The nanobody covered a face of a bacterial DUF1905 domain-containing protein made of β-strands and adjoining loops, where exposed aromatic side chains lay among charged ones.

Target sequence: MFEADLVRWPGESAWVFAPVPAEHAPERAGAFGRVPVTATVDGTRWATSVWRDKEAGWLLAVPKRIRAGKDHGDVVRVEVEVDPSRLGT

Starting nanobody: QVQLQESGGGLVQAGGSLRLSCAASGGVGDIIVLAWFRQAPGKAREFAAGIFVFSGSTDYEDSVKGRFTISRDNAKNTMYLQMNSLKPEDTAVYYCAALVVPEDGTPPKDPLSDYWGKGTQVTVSS

This is the structural model for those sequences.
Amino acid sequence: MFEADLVRWPGESAWVFAPVPAEHAPERAGAFGRVPVTATVDGTRWATSVWRDKEAGWLLAVPKRIRAGKDHGDVVRVEVEVDPSRLGT
Amino acid sequence: QVQLQESGGGLVQAGGSLRLSCAASGGVGDIIVLAWFRQAPGKAREFAAGIFVFSGSTDYEDSVKGRFTISRDNAKNTMYLQMNSLKPEDTAVYYCAALVVPEDGTPPKDPLSDYWGKGTQVTVSS
């Protein structure tokens, strides 16, 4: 579990991300740095992926329903668990 | 719901070039990554190239670096794969793939990928 400051990416994107610190990120990256995970944000659990951007590091996109009104600059509590059932295929 | 349609596959001589296209429609605003995967006969589907929609950052599988270039026309919701210096080992079905995160948080139905195209065959003759 870790805390993250939500970041809205500039431009046309509606995406809000939780940066994932390296100590809480997967040890290996899948294709294009994608690693399937089960994420929990403020107690809400769902299946998604984390992505390793070469410049920005590991990112978790947090959909509007999950962040429940939180936005850029707000703090969330995050858990990330690699989903091994989606890695080996 | 996102729909993906590949085009541009075909038969080409070794050393030749092809350009693949992937047109996205439906809930395209939810797409976070567009990618090309490929599956050679008797092998698992593997990543070839991908692009983050928001940043434009790209990544490539090592065997295609320097030969393949992924790009995107955001205005047309179309991704391209320029494949140069093609080799017989590039022979595969190439799939367009989209990873989406819907604003309502609806979980994906496929644990490996959110959406796939039907695939387009690329055959490189020696």

In the starting model, the binder's CDR1 and CDR2 loops lay over target Trp9, Phe17, Phe32 and Trp51, while CDR3 reached toward Trp15, Lys64 and Arg65. All structures and changes in binding described here came from computation, not experiment. Residues are numbered sequentially along each chain, without an antibody numbering scheme.

## Variant 1: position 101

Changing valine 101 to isoleucine in CDR3 gave a poorer predicted binder than the starting design, which remained the running best. The valine had rested against target Trp15, Ala61 and Pro63, whereas the variant could not be placed reliably. Both residues are hydrophobic and β-branched, so the extra carbon may have fitted awkwardly.

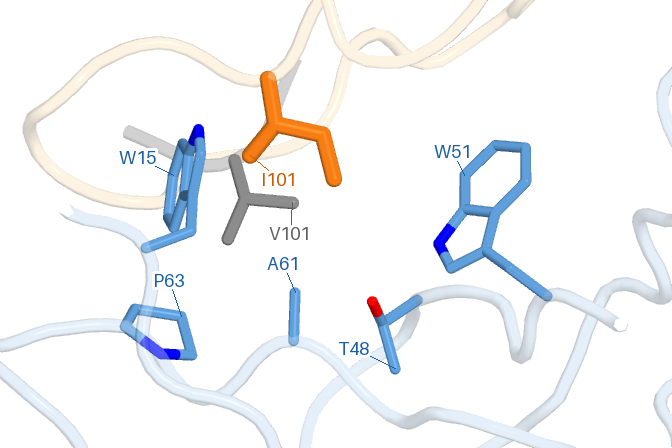
Valine 101 to isoleucine near target Trp15, Ala61 and Pro63, with the old side chain gray, the new one orange and target residues blue. Only one of the repeated predictions is pictured each time, with dashes for its possible hydrogen bonds; the discussion ignores those that don't recur across predictions.

## Variant 2: positions 31, 54 and 104

Isoleucine 31 to tryptophan, phenylalanine 54 to leucine and aspartate 104 to serine, one in each CDR, together made a poorer predicted binder and were dropped. Binder Ile31 had only grazed target Trp15, Phe54 had lain against target Trp9, Phe17 and Leu59, and the Asp104 backbone had hydrogen-bonded to target Arg65. No dependable binding mode emerged. Losing the ring at 54 was a plausible cause, but the substitutions could not be separated.

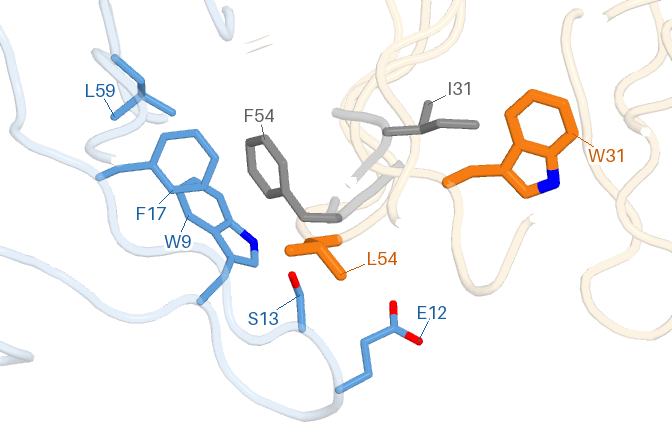
Phenylalanine 54 to leucine and isoleucine 31 to tryptophan, with target Trp9, Phe17 and Leu59.

## Variant 3: positions 54 and 59

With phenylalanine 54 to leucine and aspartate 59 to leucine, both in CDR2, the nanobody was a poorer predicted binder, and neither was kept. Binder Asp59 had touched target Phe32, seemingly a suitable neighbor for leucine, yet the variant's placement was uncertain. The shared substitution at 54 added suspicion, though not proof, that the aromatic ring there mattered.

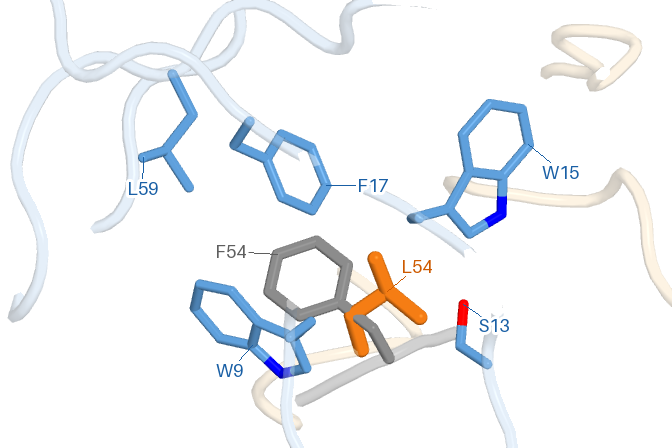
Phenylalanine 54 to leucine among target Trp9, Trp15, Phe17 and Leu59.

## Variant 4: position 52

Phenylalanine 52 to tryptophan, in CDR2, yielded a poorer predicted binder and was discarded. The phenylalanine had nestled against target Phe32, Trp51 and Arg52, and the variant had no well-defined position on the target. Aromatic character alone was apparently insufficient, and the larger indole may not have matched the space.

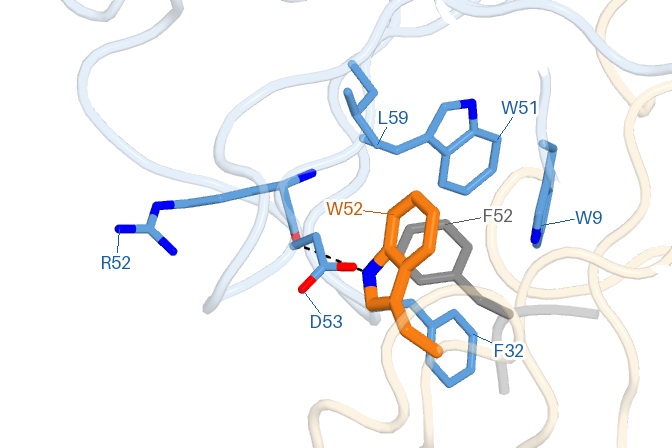
Phenylalanine 52 to tryptophan beside target Phe32, Trp51 and Arg52.

## Variant 5: positions 30 and 99

Aspartate 30 to asparagine in CDR1, with leucine 99 to phenylalanine in CDR3, produced a better predicted binder that became the running best. Binder residue 30 only brushed target Trp15 in either form. Phe99 kept the leucine's contacts with target Arg34 and Trp51 and also reached Phe32, while binder Leu112 lost its packing against target Thr89. A flat ring suits aromatic and arginine neighbors, making Phe99 the likelier contributor, although it was not tested alone.

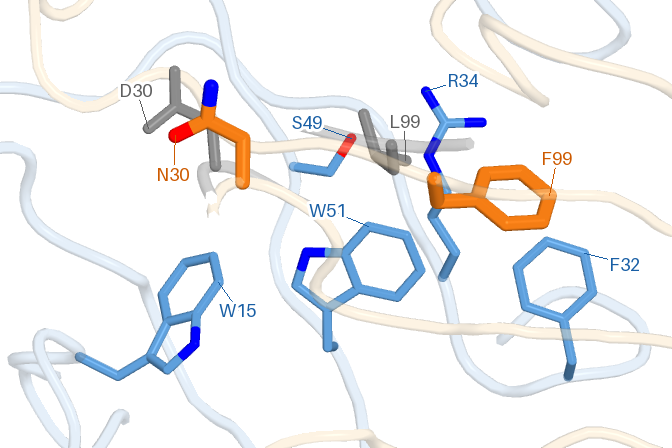
Leucine 99 to phenylalanine and aspartate 30 to asparagine, with target Trp15, Phe32, Arg34 and Trp51.

## Variant 6: positions 33, 104 and 112

Valine 33 to alanine in CDR1, plus aspartate 104 to asparagine and leucine 112 to glutamate in CDR3, gave a better predicted binder, and all were carried forward. Leu112 had made only glancing contact. Glu112 formed salt bridges with target Arg34 and Arg86 and hydrogen bonds with Thr48 and Ser49, including the latter's backbone.

Binder Ala33 touched target Phe32 as well as the valine's partner Trp51, and residue 104 remained peripheral. Nearby, binder Thr106 and Pro107 met target Arg65 and Ile66, respectively. Placing a carboxylate among arginines and hydroxyl groups was the most persuasive explanation, though its share was not isolated.

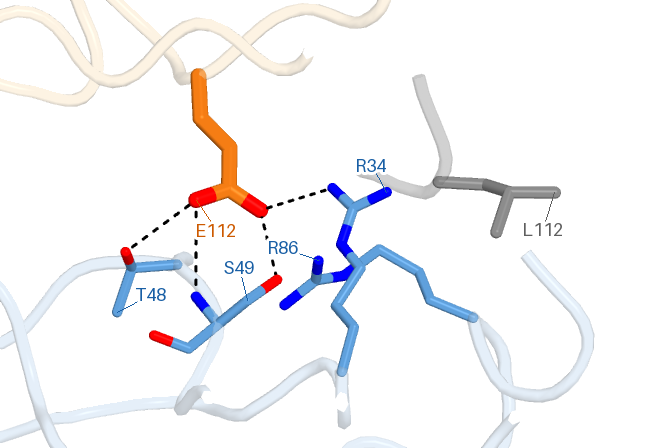
Leucine 112 to glutamate near target Arg34, Thr48, Ser49 and Arg86, with the old binder superposed on the new pose.

## Variant 7: position 103

The variant carrying glutamate 103 to glutamine in CDR3 was a better predicted binder and took over as the running best. Gln103 preserved the backbone-to-backbone hydrogen bond with target Lys64 and added packing against Ala14 and Trp15, where a neutral amide is probably easier to shelter than a charge. The loop's other contacts shifted too. Binder Val101 reached target Trp51, Asn104 formed a main-chain hydrogen bond with Arg65, and Thr106 traded Arg65 for Trp46, while Pro107 left Ile66.

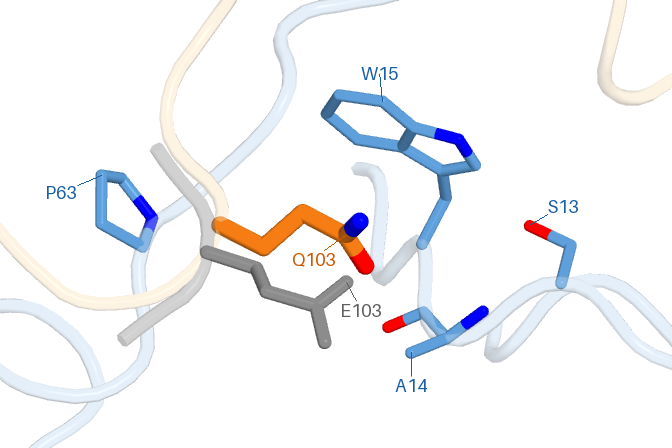
Glutamate 103 to glutamine beside target Ala14, Trp15 and Pro63.

## Variant 8: position 32

Isoleucine 32 to aspartate, in CDR1, made a far poorer predicted binder and was rejected. The isoleucine had sat against target Trp15, Phe17 and Trp51, and no credible complex was obtained with aspartate. This aromatic cluster probably offered little to repay the cost of stripping water from a carboxylate.

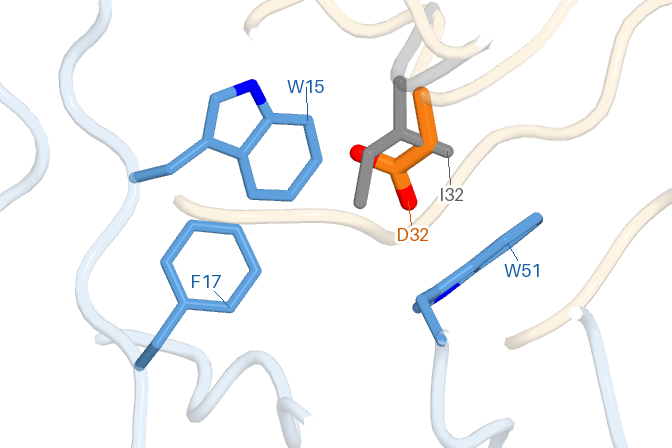
Isoleucine 32 to aspartate against target Trp15, Phe17 and Trp51.

## Variant 9: position 102

A poorer predicted binder resulted from proline 102 to leucine in CDR3, so proline stayed. Either residue only skimmed target Pro63, but the surrounding contacts changed. Binder Val101 lost target Trp51, Thr106 lost Trp46, and Asn104 lost its backbone bond to Arg65. New packing of binder Asn104 and Pro107 against target Lys64 and Arg65 apparently did not compensate. The proline's rigidity may have held the loop in shape.

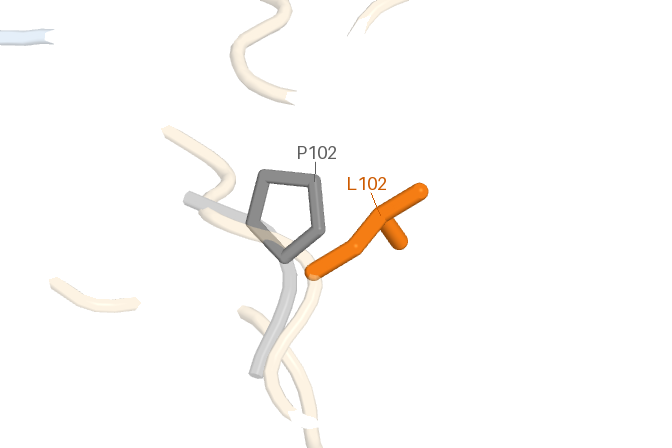
Proline 102 to leucine, with no target residue near enough to be drawn.

## Variant 10: position 32

Isoleucine 32 to leucine gave an about equally good predicted binder, leaving the running best unchanged. Leucine met the same target rings, Trp15, Phe17 and Trp51. Set beside the aspartate result, this suggested that the site needed hydrophobic bulk but tolerated different branching.

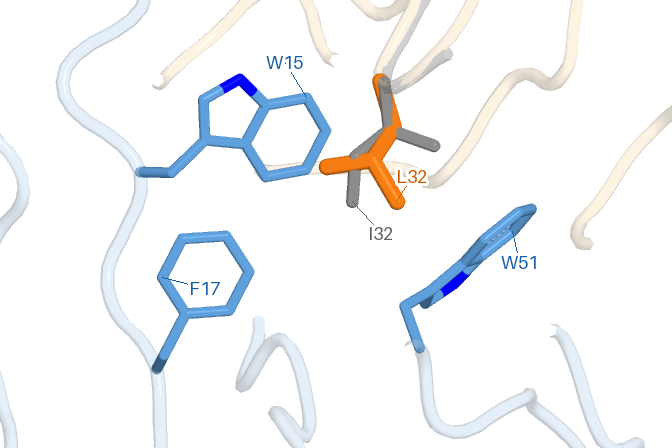
Isoleucine 32 to leucine against target Trp15, Phe17 and Trp51.

## Variant 11: positions 52, 104 and 106

Combining phenylalanine 52 to aspartate with the CDR3 substitutions asparagine 104 to tyrosine and threonine 106 to isoleucine gave a far poorer predicted binder, which was set aside. Binder Phe52 had contacted target Phe32, Trp51, Arg52 and Asp53. Asn104 had bonded to the backbone of target Arg65, and Thr106 had leaned on Trp46 and Ile66. The variant could not be positioned with confidence. Putting a charge beside aromatic rings and target Asp53 looked costly, but the CDR3 changes may also have contributed.

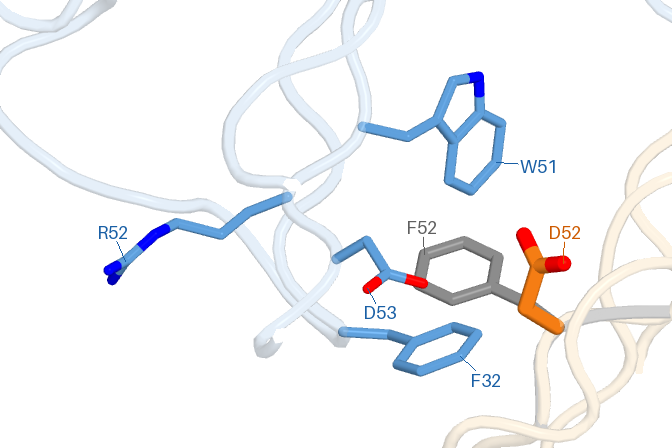
Phenylalanine 52 to aspartate near target Phe32, Trp51 and Asp53, with the variant superposed on the earlier design's pose.

## Variant 12: position 33

With alanine 33 to proline in CDR1, the nanobody was a far poorer predicted binder, and alanine was retained. The alanine had touched target Phe32, while the variant lacked a trustworthy binding mode. Proline restricts the backbone and has no amide hydrogen, so it may have distorted the segment carrying binder Ile32.

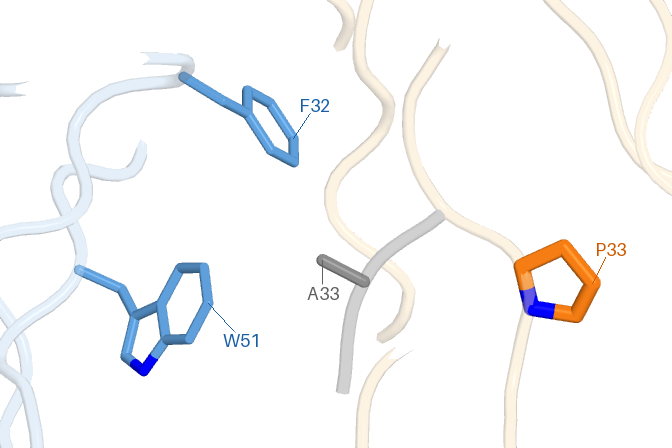
Alanine 33 to proline near target Phe32 and Trp51, with the variant superposed on the earlier design's pose.

## Variant 13: position 33

Alanine 33 to valine, restoring the starting residue, gave neither a better nor a poorer predicted binder, and the running best kept alanine. Valine reached target Trp51 in addition to Phe32, without evident benefit. Either small side chain seemed acceptable, suggesting that the gain in variant 6 came mainly from its other substitutions.

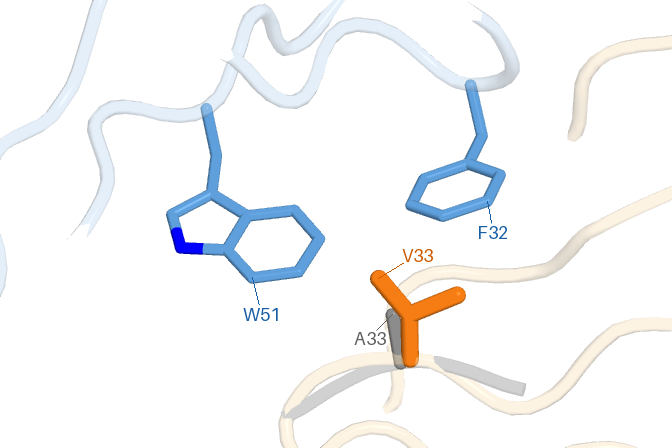
Alanine 33 to valine beside target Phe32 and Trp51.

## Variant 14: position 53

Valine 53 to threonine, in CDR2, produced a better predicted binder and was adopted into the running best. The valine had no consistent contact, and the threonine only grazed target Trp15, so the contacts did not explain the gain. A hydroxyl in a side chain of similar shape may have suited the loop or its exposure to water.

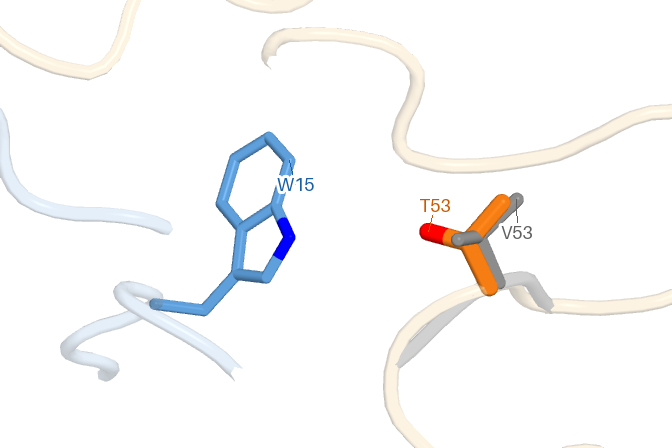
Valine 53 to threonine near target Trp15.

## Variant 15: positions 51, 59 and 101

Isoleucine 51 to phenylalanine and aspartate 59 to lysine in CDR2, with valine 101 to tryptophan in CDR3, made a far poorer predicted binder and were not kept. Binder residue 51 lost its faint contact with target Phe32. Lys59 still touched Phe32 and gained a hydrogen bond to the target Arg52 backbone, but gave up the aspartate's salt bridge with target Lys54. Trp101 kept target Trp15 and exchanged Trp51 for Thr48, Ala61 and Pro63.

Elsewhere, some packing was gained around target Phe32 and Trp51, but binder Ser55 left target Trp9 and Ser57 lost its hydrogen bond to Asp53. The charge reversal and the added bulk were both plausible causes.

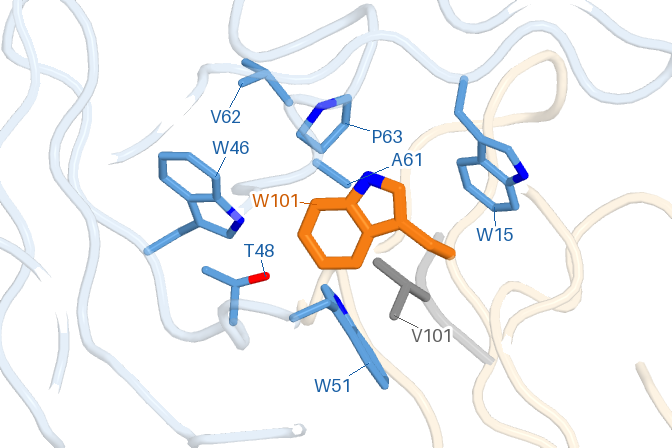
Valine 101 to tryptophan among target Trp15, Thr48, Trp51, Ala61 and Pro63.

## Variant 16: positions 52 and 54

A far poorer predicted binder came from phenylalanine 52 to serine together with phenylalanine 54 to leucine, and both were discarded. Of the phenylalanine's target partners, Ser52 retained only Phe32. Binder Leu54 kept the backbone hydrogen bond to target Trp9 and contacts with Trp9, Trp15 and Phe17, but no longer reached Leu59. Binder Ser55 also lost target Trp9, and Val101 swapped packing against Trp15 for a backbone hydrogen bond. The smaller side chains probably left the aromatic surface poorly covered.

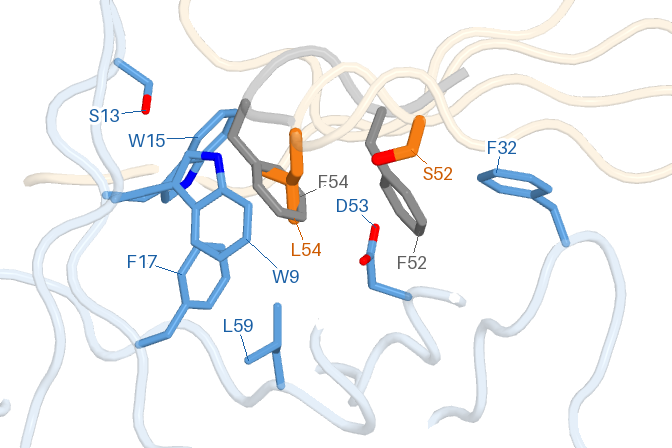
Phenylalanine 54 to leucine and phenylalanine 52 to serine, with target Trp9, Phe17, Phe32 and Leu59.

## Variant 17: positions 52 and 57

Phenylalanine 52 to threonine and serine 57 to glutamate, both in CDR2, gave a poorer predicted binder and left the running best in place. Thr52 made only marginal contact with target Phe32. Binder Ser57 had hydrogen-bonded to target Asp53, whereas Glu57 brought a negative charge close to it, while touching target Lys54 and bonding to its backbone. In CDR3, Phe99 regained target Phe32 and Arg34, but Val101 lost Trp51 and Asn104 its bond to Arg65. Lost packing and charge repulsion could each have contributed.

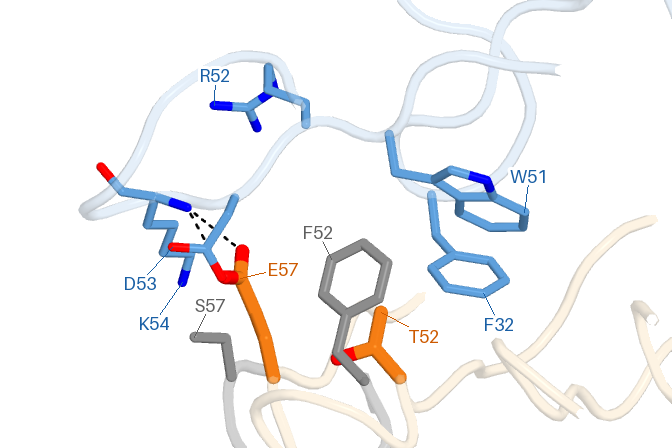
Serine 57 to glutamate and phenylalanine 52 to threonine near target Phe32, Trp51, Asp53 and Lys54.

## The resulting design

Variant 14 was the best overall, a far better predicted binder than the starting nanobody, with a confidently modelled interface. It carried Asn30, Ala33, Thr53, Phe99, Gln103, Asn104 and Glu112.

Final sequence: QVQLQESGGGLVQAGGSLRLSCAASGGVGNIIALAWFRQAPGKAREFAAGIFTFSGSTDYEDSVKGRFTISRDNAKNTMYLQMNSLKPEDTAVYYCAAFVVPQNGTPPKDPESDYWGKGTQVTVSS

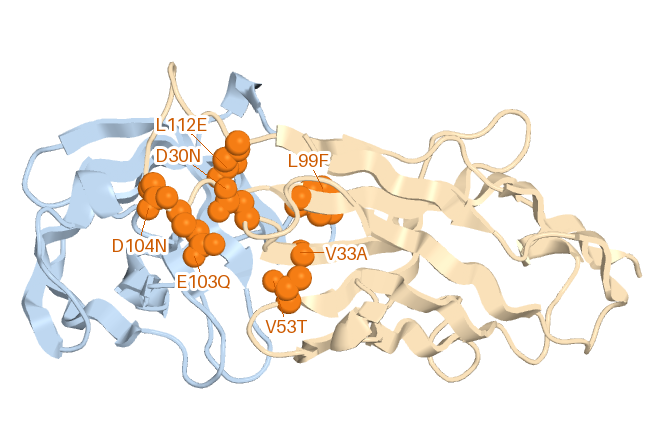
The final complex, with the target pale blue, the binder pale orange and side chains differing from the start as orange spheres.

## What the predictions favored

The predictions favored close hydrophobic coverage of target Trp9, Trp15, Phe17, Phe32 and Trp51. On the binder, this meant isoleucine or leucine at 32, alanine or valine at 33, phenylalanine at 52, and valine at 101. Phenylalanine also appeared preferable at 54 and 99, although those positions changed only in combinations.

Around this core, the models favored complementary polar groups. Binder Glu112 and Asp114 paired with target Arg34, and Glu112 also bonded to Thr48 and Ser49. Binder Asp59 paired with target Lys54, while Ser55 and Ser57 bonded to Asp53. Neutral Gln103 suited target Ala14 and Trp15, and the binder backbone at 103 and 104 bonded to that of target Lys64 and Arg65. Binder Pro102 and Thr53 were preferred despite little direct contact.

The predictions argued against aspartate at binder position 32, proline at 33, leucine at 102, and larger side chains at 52 or 101. On the weaker evidence of combined substitutions, they also disfavored shrinking the rings at 52 and 54, or placing like charges beside target Asp53 and Lys54.